# Fitting a minibinder to the strands and loops of a BrnT toxin

This site on a bacterial BrnT family toxin poses a mixed chemical problem. Its strands expose oily side chains and backbone groups that can hydrogen-bond, while acidic and basic residues lie close by. A binder has to cover the nonpolar surface and compensate any polar groups it separates from water.

Target sequence: MITYEWDRRKETSNIRKHGISFHEASTVFLDIFSMTFFDPDHSDVEDRFITLGNTTTGLLLFVAHTDRGDSNRIISAREATRNERNAYEKNRQKR

Starting minibinder, 89 residues: DEPPIVGFSEEELERIKKAIEAGDEEAFKQVLVRLIAEMPNLTPGQLKALAKSVRAVVLQRFGREYAEKASKVVSKVVEEAYEEVKRSR

Predicted complex (target, then binder):
């Protein structure tokens, strides 16, 4: 079973700043075309990753998350930029 | 200079899942060979980041049990896949 967690205060801030709930952001992990990469700039204390993927409603998101032990914690989520969308589409075409 | 990007096709994800279930490191490696073959030469730090990202994808797609199993071998399997790709260049 896949589990997701998050800090409610961070989600509230993310909704104010980006209009994206972490509940919706978590659905990007169901996208079979999603892409994940390690974020070394934010991995001092724990490993941080970015996943670029579509939500179940078709919104392409850039989701920052951590893999701390056996849980997937969502830290922030925003809509993908045009360059990020272009990278997503190129990768999808190859897969 | 960019961190390695990890994405697998549906077929590749199923192959990874079966490889982890069977303890089949060679099958796991062969999926990673395809992924790495599309990448430029990687530094040791980038290889470490790649192994971390592969484990993260396994956790995202198949859950904790599979991620724990993958963690035991993923660094070794990534390194072996990279060496195989380099030998073929």
């Amino acid at each position: 079973m896949i589990t997701y967690e998050w800090d409610r205060r961070k989600e509230t801030s993310n909704i104010r700043k980006h209009g994206i709930s972490f509940h919706e952001a978590s659905t990007v992990f169901l996208d079979i075309f999603s892409m994940t990469f390690f974020d070394p700039d934010h991995s001092d204390v724990e490993d941080r990753f970015i996943t670029l993927g579509n939500t179940t409603t078709g919104l392409l998101l850039f989701v920052a998350h951590t893999d701390r032990g056996d849980s997937n914690r969502i830290i922030s989520a925003r809509e993908a930029t045009r360059n990020e969308r272009n990278a997503y589409e190129k990768n999808r075409q190859k897969r | 200079d960019e961190p390695p990007i990890v994405g697998f096709s549906e077929e590749e994800l199923e192959r990874i899942k079966k490889a982890i279930e069977a303890g089949d490191e060679e099958a796991f490696k062969q999926v990673l060979v395809r992924l790495i073959a599309e990448m430029p030469n990687l530094t040791p730090g980038q290889l470490k980041a790649l192994a971390k990202s592969v484990r993260a994808v396994v956790l995202q797609r198949f859950g904790r049990e599979y991620a724990e199993k993958a963690s035991k071998v993923v660094s070794k399997v990534v390194e072996e896949a990279y060496e195989e790709v380099k030998r073929s260049r």

However plausible they look, the structures and binding effects here are computed predictions, not measurements. Each variant is made from, and compared with, the best design so far, called the template.

## The binder's N-terminal loop

Binder F8 hydrogen-bonds through its backbone to target R95. Is binding diminished in the F8H variant?

Prediction: Yes, diminished. The complex has no reliable modelled arrangement, so histidine's contacts are unknown.

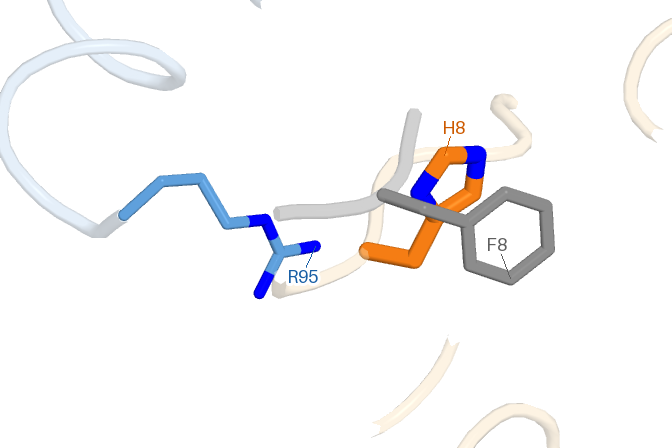
F8H beside target R95, with the old side chain in gray, the new one in orange and target residues in blue. Each close-up shows one of several predicted models, with close polar atoms joined by dashes; only those that persist from model to model count as bonds in the text.

Would F8R, which puts a long, positive side chain in the same place, be a step backward?

Prediction: Yes, binding worsens greatly, and the binder's placement is uncertain. Repulsion from target K94 and R95 may contribute.

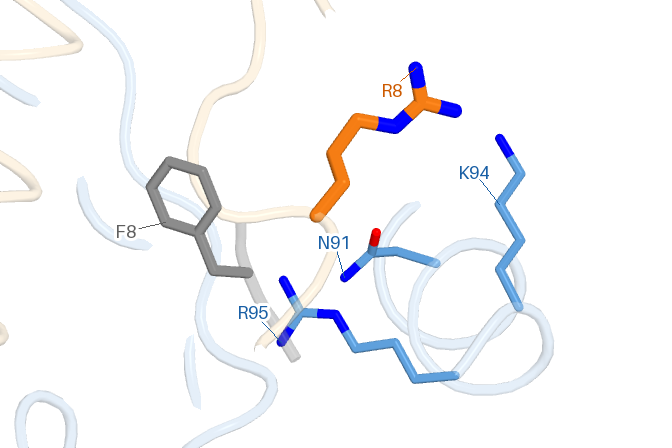
F8R with target N91, K94 and R95.

Does F8N, offering a small neutral amide instead, undermine what the template does well?

Prediction: Yes, it undermines it, again without a dependable pose. Any of these residues could supply a backbone hydrogen bond, so the phenyl ring may help shape the loop.

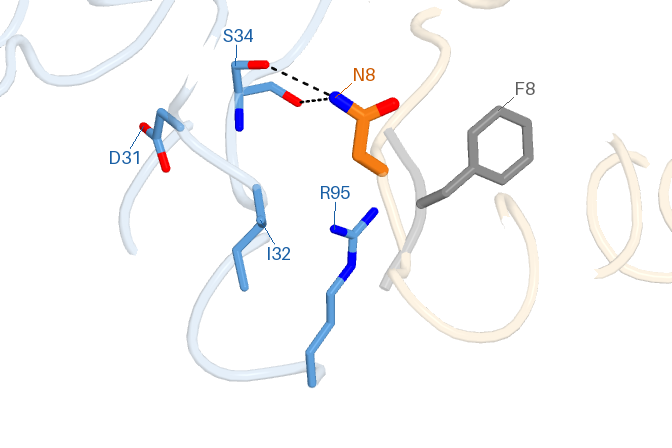
F8N with target D31, I32, S34 and R95.

Binder P4 only grazes target T36, F37 and F38. Is binding diminished by P4E?

Prediction: Yes, sharply, and no trustworthy pose emerges. Such faint contacts cannot explain the loss; proline's rigidity may hold the loop ready for the target strand.

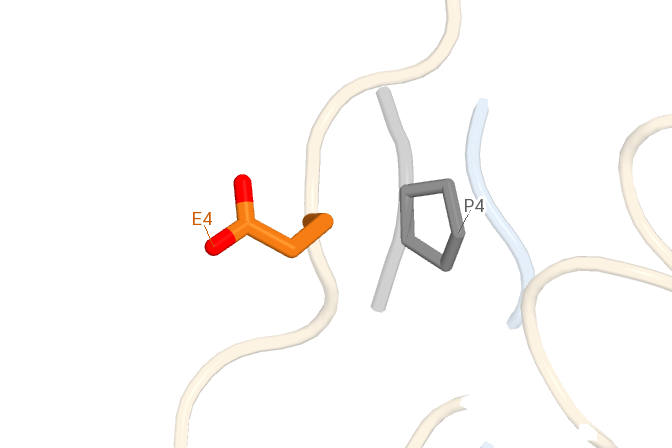
P4E, with no target residue near enough to be drawn.

## Along helix 3

Binder L59 lies at the fringe of target I2, D67 and S71. Would L59R be a step backward?

Prediction: No, a large step forward. Arginine rests against target D67, forms a salt bridge with it, and hydrogen-bonds to the backbone of G69 and S71. Its positive, donor-rich tip probably suits this acidic turn better than leucine can. Elsewhere, binder Q60 loses its hydrogen bond to target T51, and binder E68 no longer sits near the like charge of target D70. L59R joins the template.

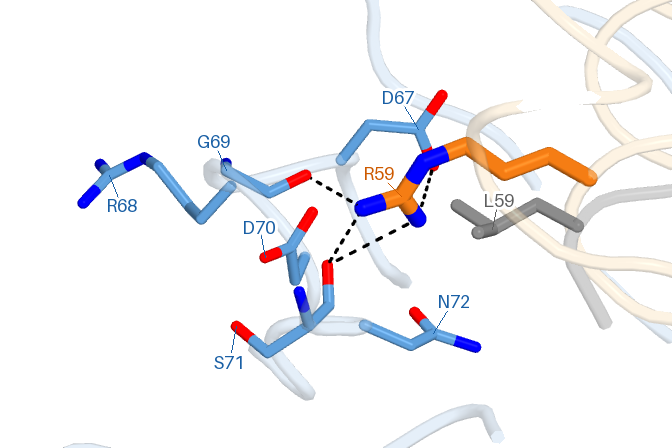
L59R with the target stretch from D67 to N72.

Binder K52 lies against target F38, D47 and F49, forming a salt bridge with D47. Does K52Y undermine the template?

Prediction: Yes, severely, leaving the pose unresolved. Lysine offers a flexible hydrocarbon stem to the rings and a charge to the acid, a combination tyrosine probably cannot replace.

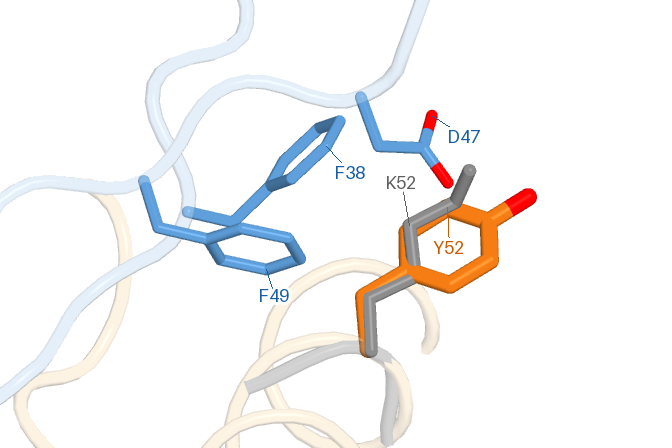
K52Y with target F38, D47 and F49.

Binder R59 engages target D67, G69 and S71, while binder Q60 leans on target F29. Is binding diminished in the R59L, Q60N variant?

Prediction: Yes, greatly. L59 touches target D67 without the salt bridge or backbone bonds; N60 retains target F29 and hydrogen-bonds to N72. Binder E10 also leaves target I32. Undoing the earlier gain at position 59 could explain the decline, so Q60N's own effect is unclear.

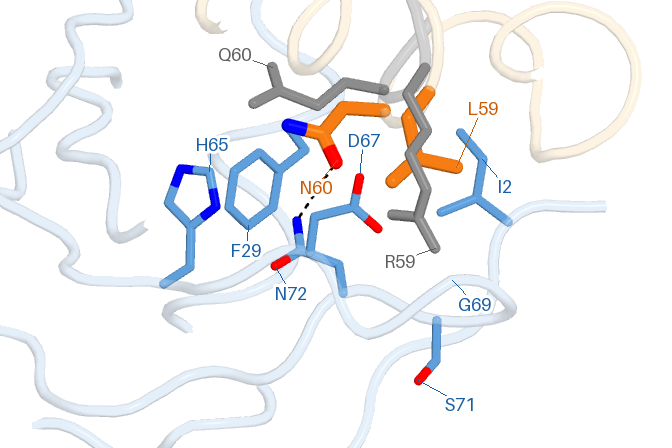
R59L and Q60N with target residues including F29, D67, G69, S71 and N72.

## Beside the target's strand

Binder G7 makes only glancing contact with target S34 and R95. Would G7S be a step backward?

Prediction: No, a step forward. Serine nestles against target M35 and hydrogen-bonds to N91, R95 and the backbone of S34. A small hydroxyl seems to reach polar partners without crowding them. G7S is carried forward alongside L59R.

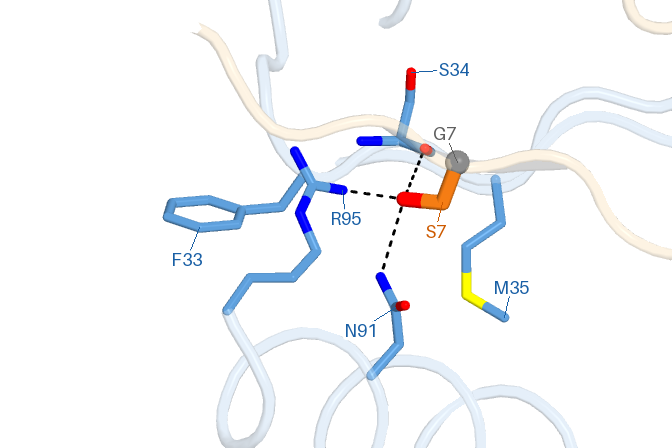
G7S with target F33, S34, M35, N91 and R95.

## The aromatic patch and acidic turn

Binder A49 sits against target F38, which binder K52 also contacts along with target D47 and F49. Does pairing A49V with K52Y undermine the template?

Prediction: Yes, badly, and the binder cannot be placed reliably. K52Y was damaging alone, so this says little about valine.

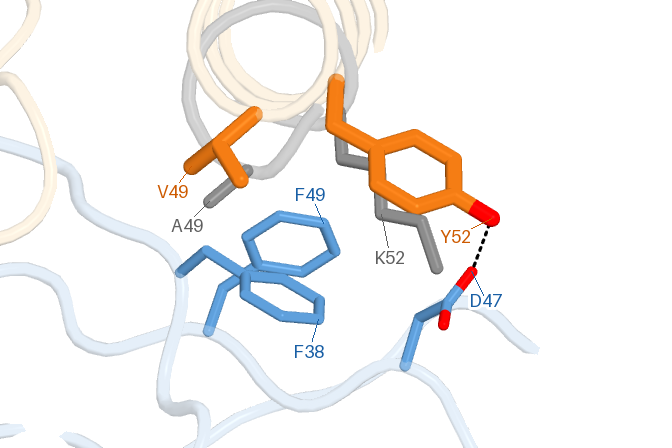
A49V and K52Y with target F38, D47 and F49.

A49E puts an acid where alanine meets target F38, and R59L replaces the arginine paired with target D67. Is binding diminished when they are combined?

Prediction: Yes, markedly. Both positions still touch those partners, but position 59 loses its polar bonds, and binder P3 leaves target F38 and P40. Binder R55 gains a salt bridge to target D67, and binder Q60 regains its bond to target T51. These apparently fail to compensate, though E49's share of the loss is unknown.

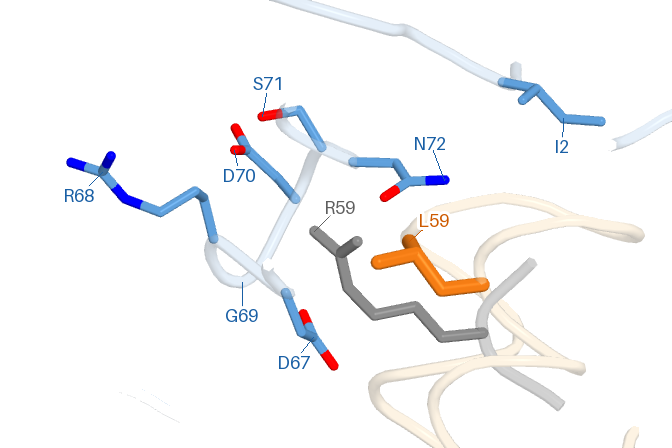
R59L with target I2 and the stretch from D67 to N72.

Binder I5 covers target M35 and F37, and binder A56 meets target F49. Would I5V with A56W be a step backward?

Prediction: Yes, binding worsens substantially. V5 keeps both partners and W56 spreads across target F29, T36, F49, H65 and D67, but binder V57 loses target T36. Tryptophan may wedge the helix away, although neither mutation is isolated. Touching more residues need not mean fitting better.

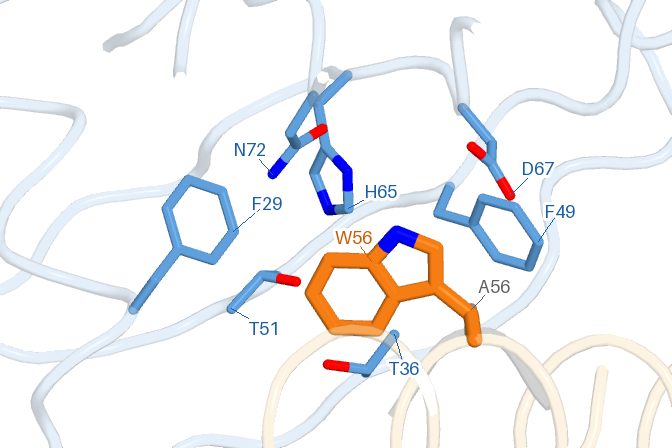
A56W with target residues including F29, T36, F49, H65 and D67.

Binder S53 hydrogen-bonds to the backbone of target F38. In helix 4, binder R64 touches target G69 and forms a salt bridge with D70. Do S53D and R64Q together undermine the template?

Prediction: Yes, heavily, with no credible pose to inspect. Aspartate lacks serine's hydroxyl donor and glutamine lacks arginine's charge; either change could be responsible.

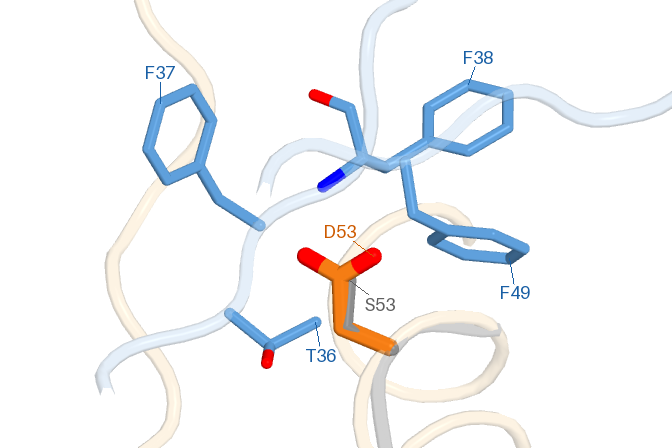
S53D, laid onto the template's pose, with target T36, F37, F38 and F49.

## Around target I32 and I2

Binder E10 rests on target I32, which binder R61 merely brushes. Is binding diminished in the E10R, R61K variant?

Prediction: No, it is enhanced. R10 keeps the I32 contact, and K61 hydrogen-bonds to the backbone of target F29. That bond may help, as may the charge reversal at position 10, but their effects cannot be separated. Both enter the template.

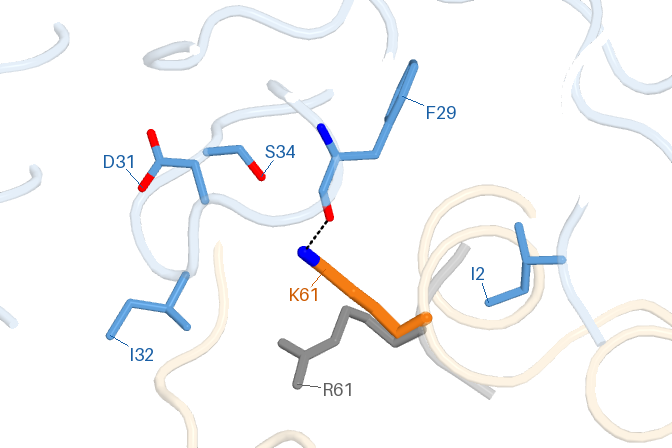
R61K with target I2, F29, D31, I32 and S34.

Binder F62 scarcely reaches target I2. Would F62K be a step backward?

Prediction: Yes, a large one. Lysine finds no lasting target partner, and binder R59 loses its bond to the backbone of target S71. The ring may support the binder's own fold, helping to position helix 3.

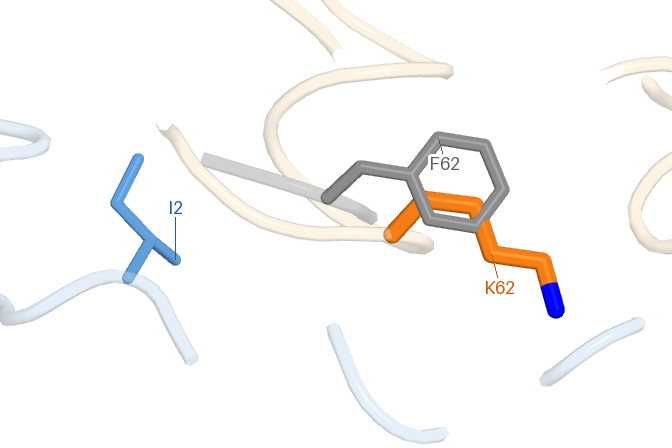
F62K with target I2.

## Nonpolar side chains of the N-terminal loop

Binder I5 lies across target M35 and F37. Does I5D undermine what the template does well?

Prediction: Yes, strongly. Aspartate still touches both, but probably pays to shed water against such an oily surface. Binder P3 also trades target F37 for P40, and binder R10 loses target I32.

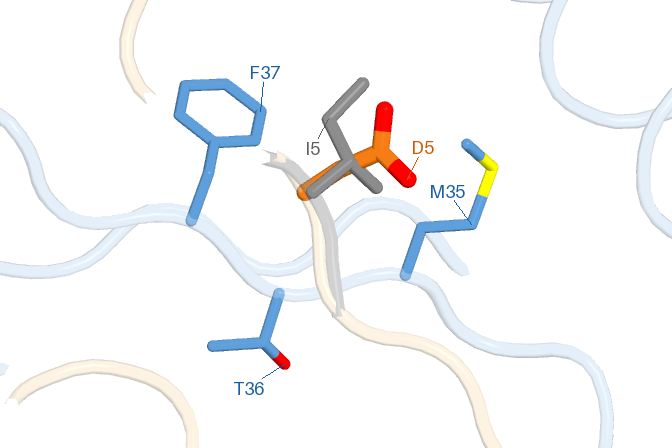
I5D with target M35, T36 and F37.

In the current template, binder F8 only skims target I32. Is binding diminished in the F8I variant?

Prediction: Yes, diminished. Isoleucine skims I32 too, while binder R10 loses that residue and binder P3 gains target P40. Taken with the other replacements here, this suggests that phenylalanine's shape matters beyond simple hydrophobicity.

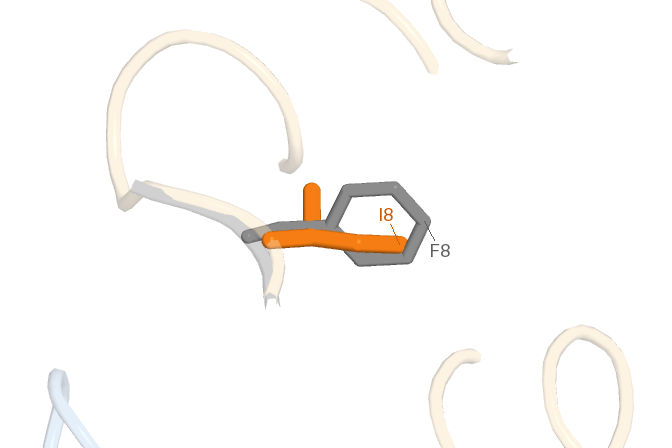
F8I, with no target residue near enough to be drawn.

## What this target wants from a binder

The best design carries G7S, E10R, L59R and R61K. It is predicted to bind far better than the starting design, with a confidently modelled interface.

Final sequence: DEPPIVSFSREELERIKKAIEAGDEEAFKQVLVRLIAEMPNLTPGQLKALAKSVRAVVRQKFGREYAEKASKVVSKVVEEAYEEVKRSR

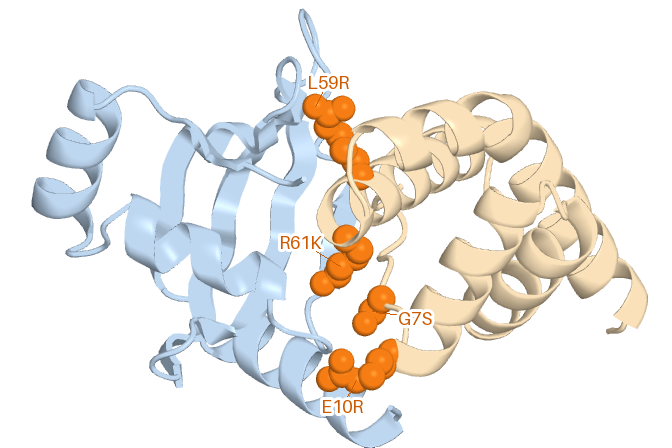
The whole final complex, with the target pale blue, the binder pale orange and side chains that differ from the start as orange spheres.

The predictions favor a binder loop that follows the target strand. Binder V6 pairs backbone to backbone with target T36, nonpolar P3 and I5 together cover target M35, F37 and F38, and small, polar S7 bonds to target S34 and N91.

On helix 3, the favored design keeps compact A49 and A56 against the target's rings, S53 bonded to the backbone of target F38, and K52 spanning both the rings and target D47. Binder V57 and Q60 meet target T36. The clearest predicted gain comes from arginine at position 59, which engages target D67 and the nearby backbone, while binder R64 pairs with target D70. Basic R10 and K61 are supported only as a pair.

The predictions argue against an acid at binder position 5, tyrosine at 52 and leucine at 59, and more tentatively against bulk at 56 or combining S53D with R64Q. They also favor keeping binder P4, F8 and F62, which hardly touch the target but may hold the contacting residues in place.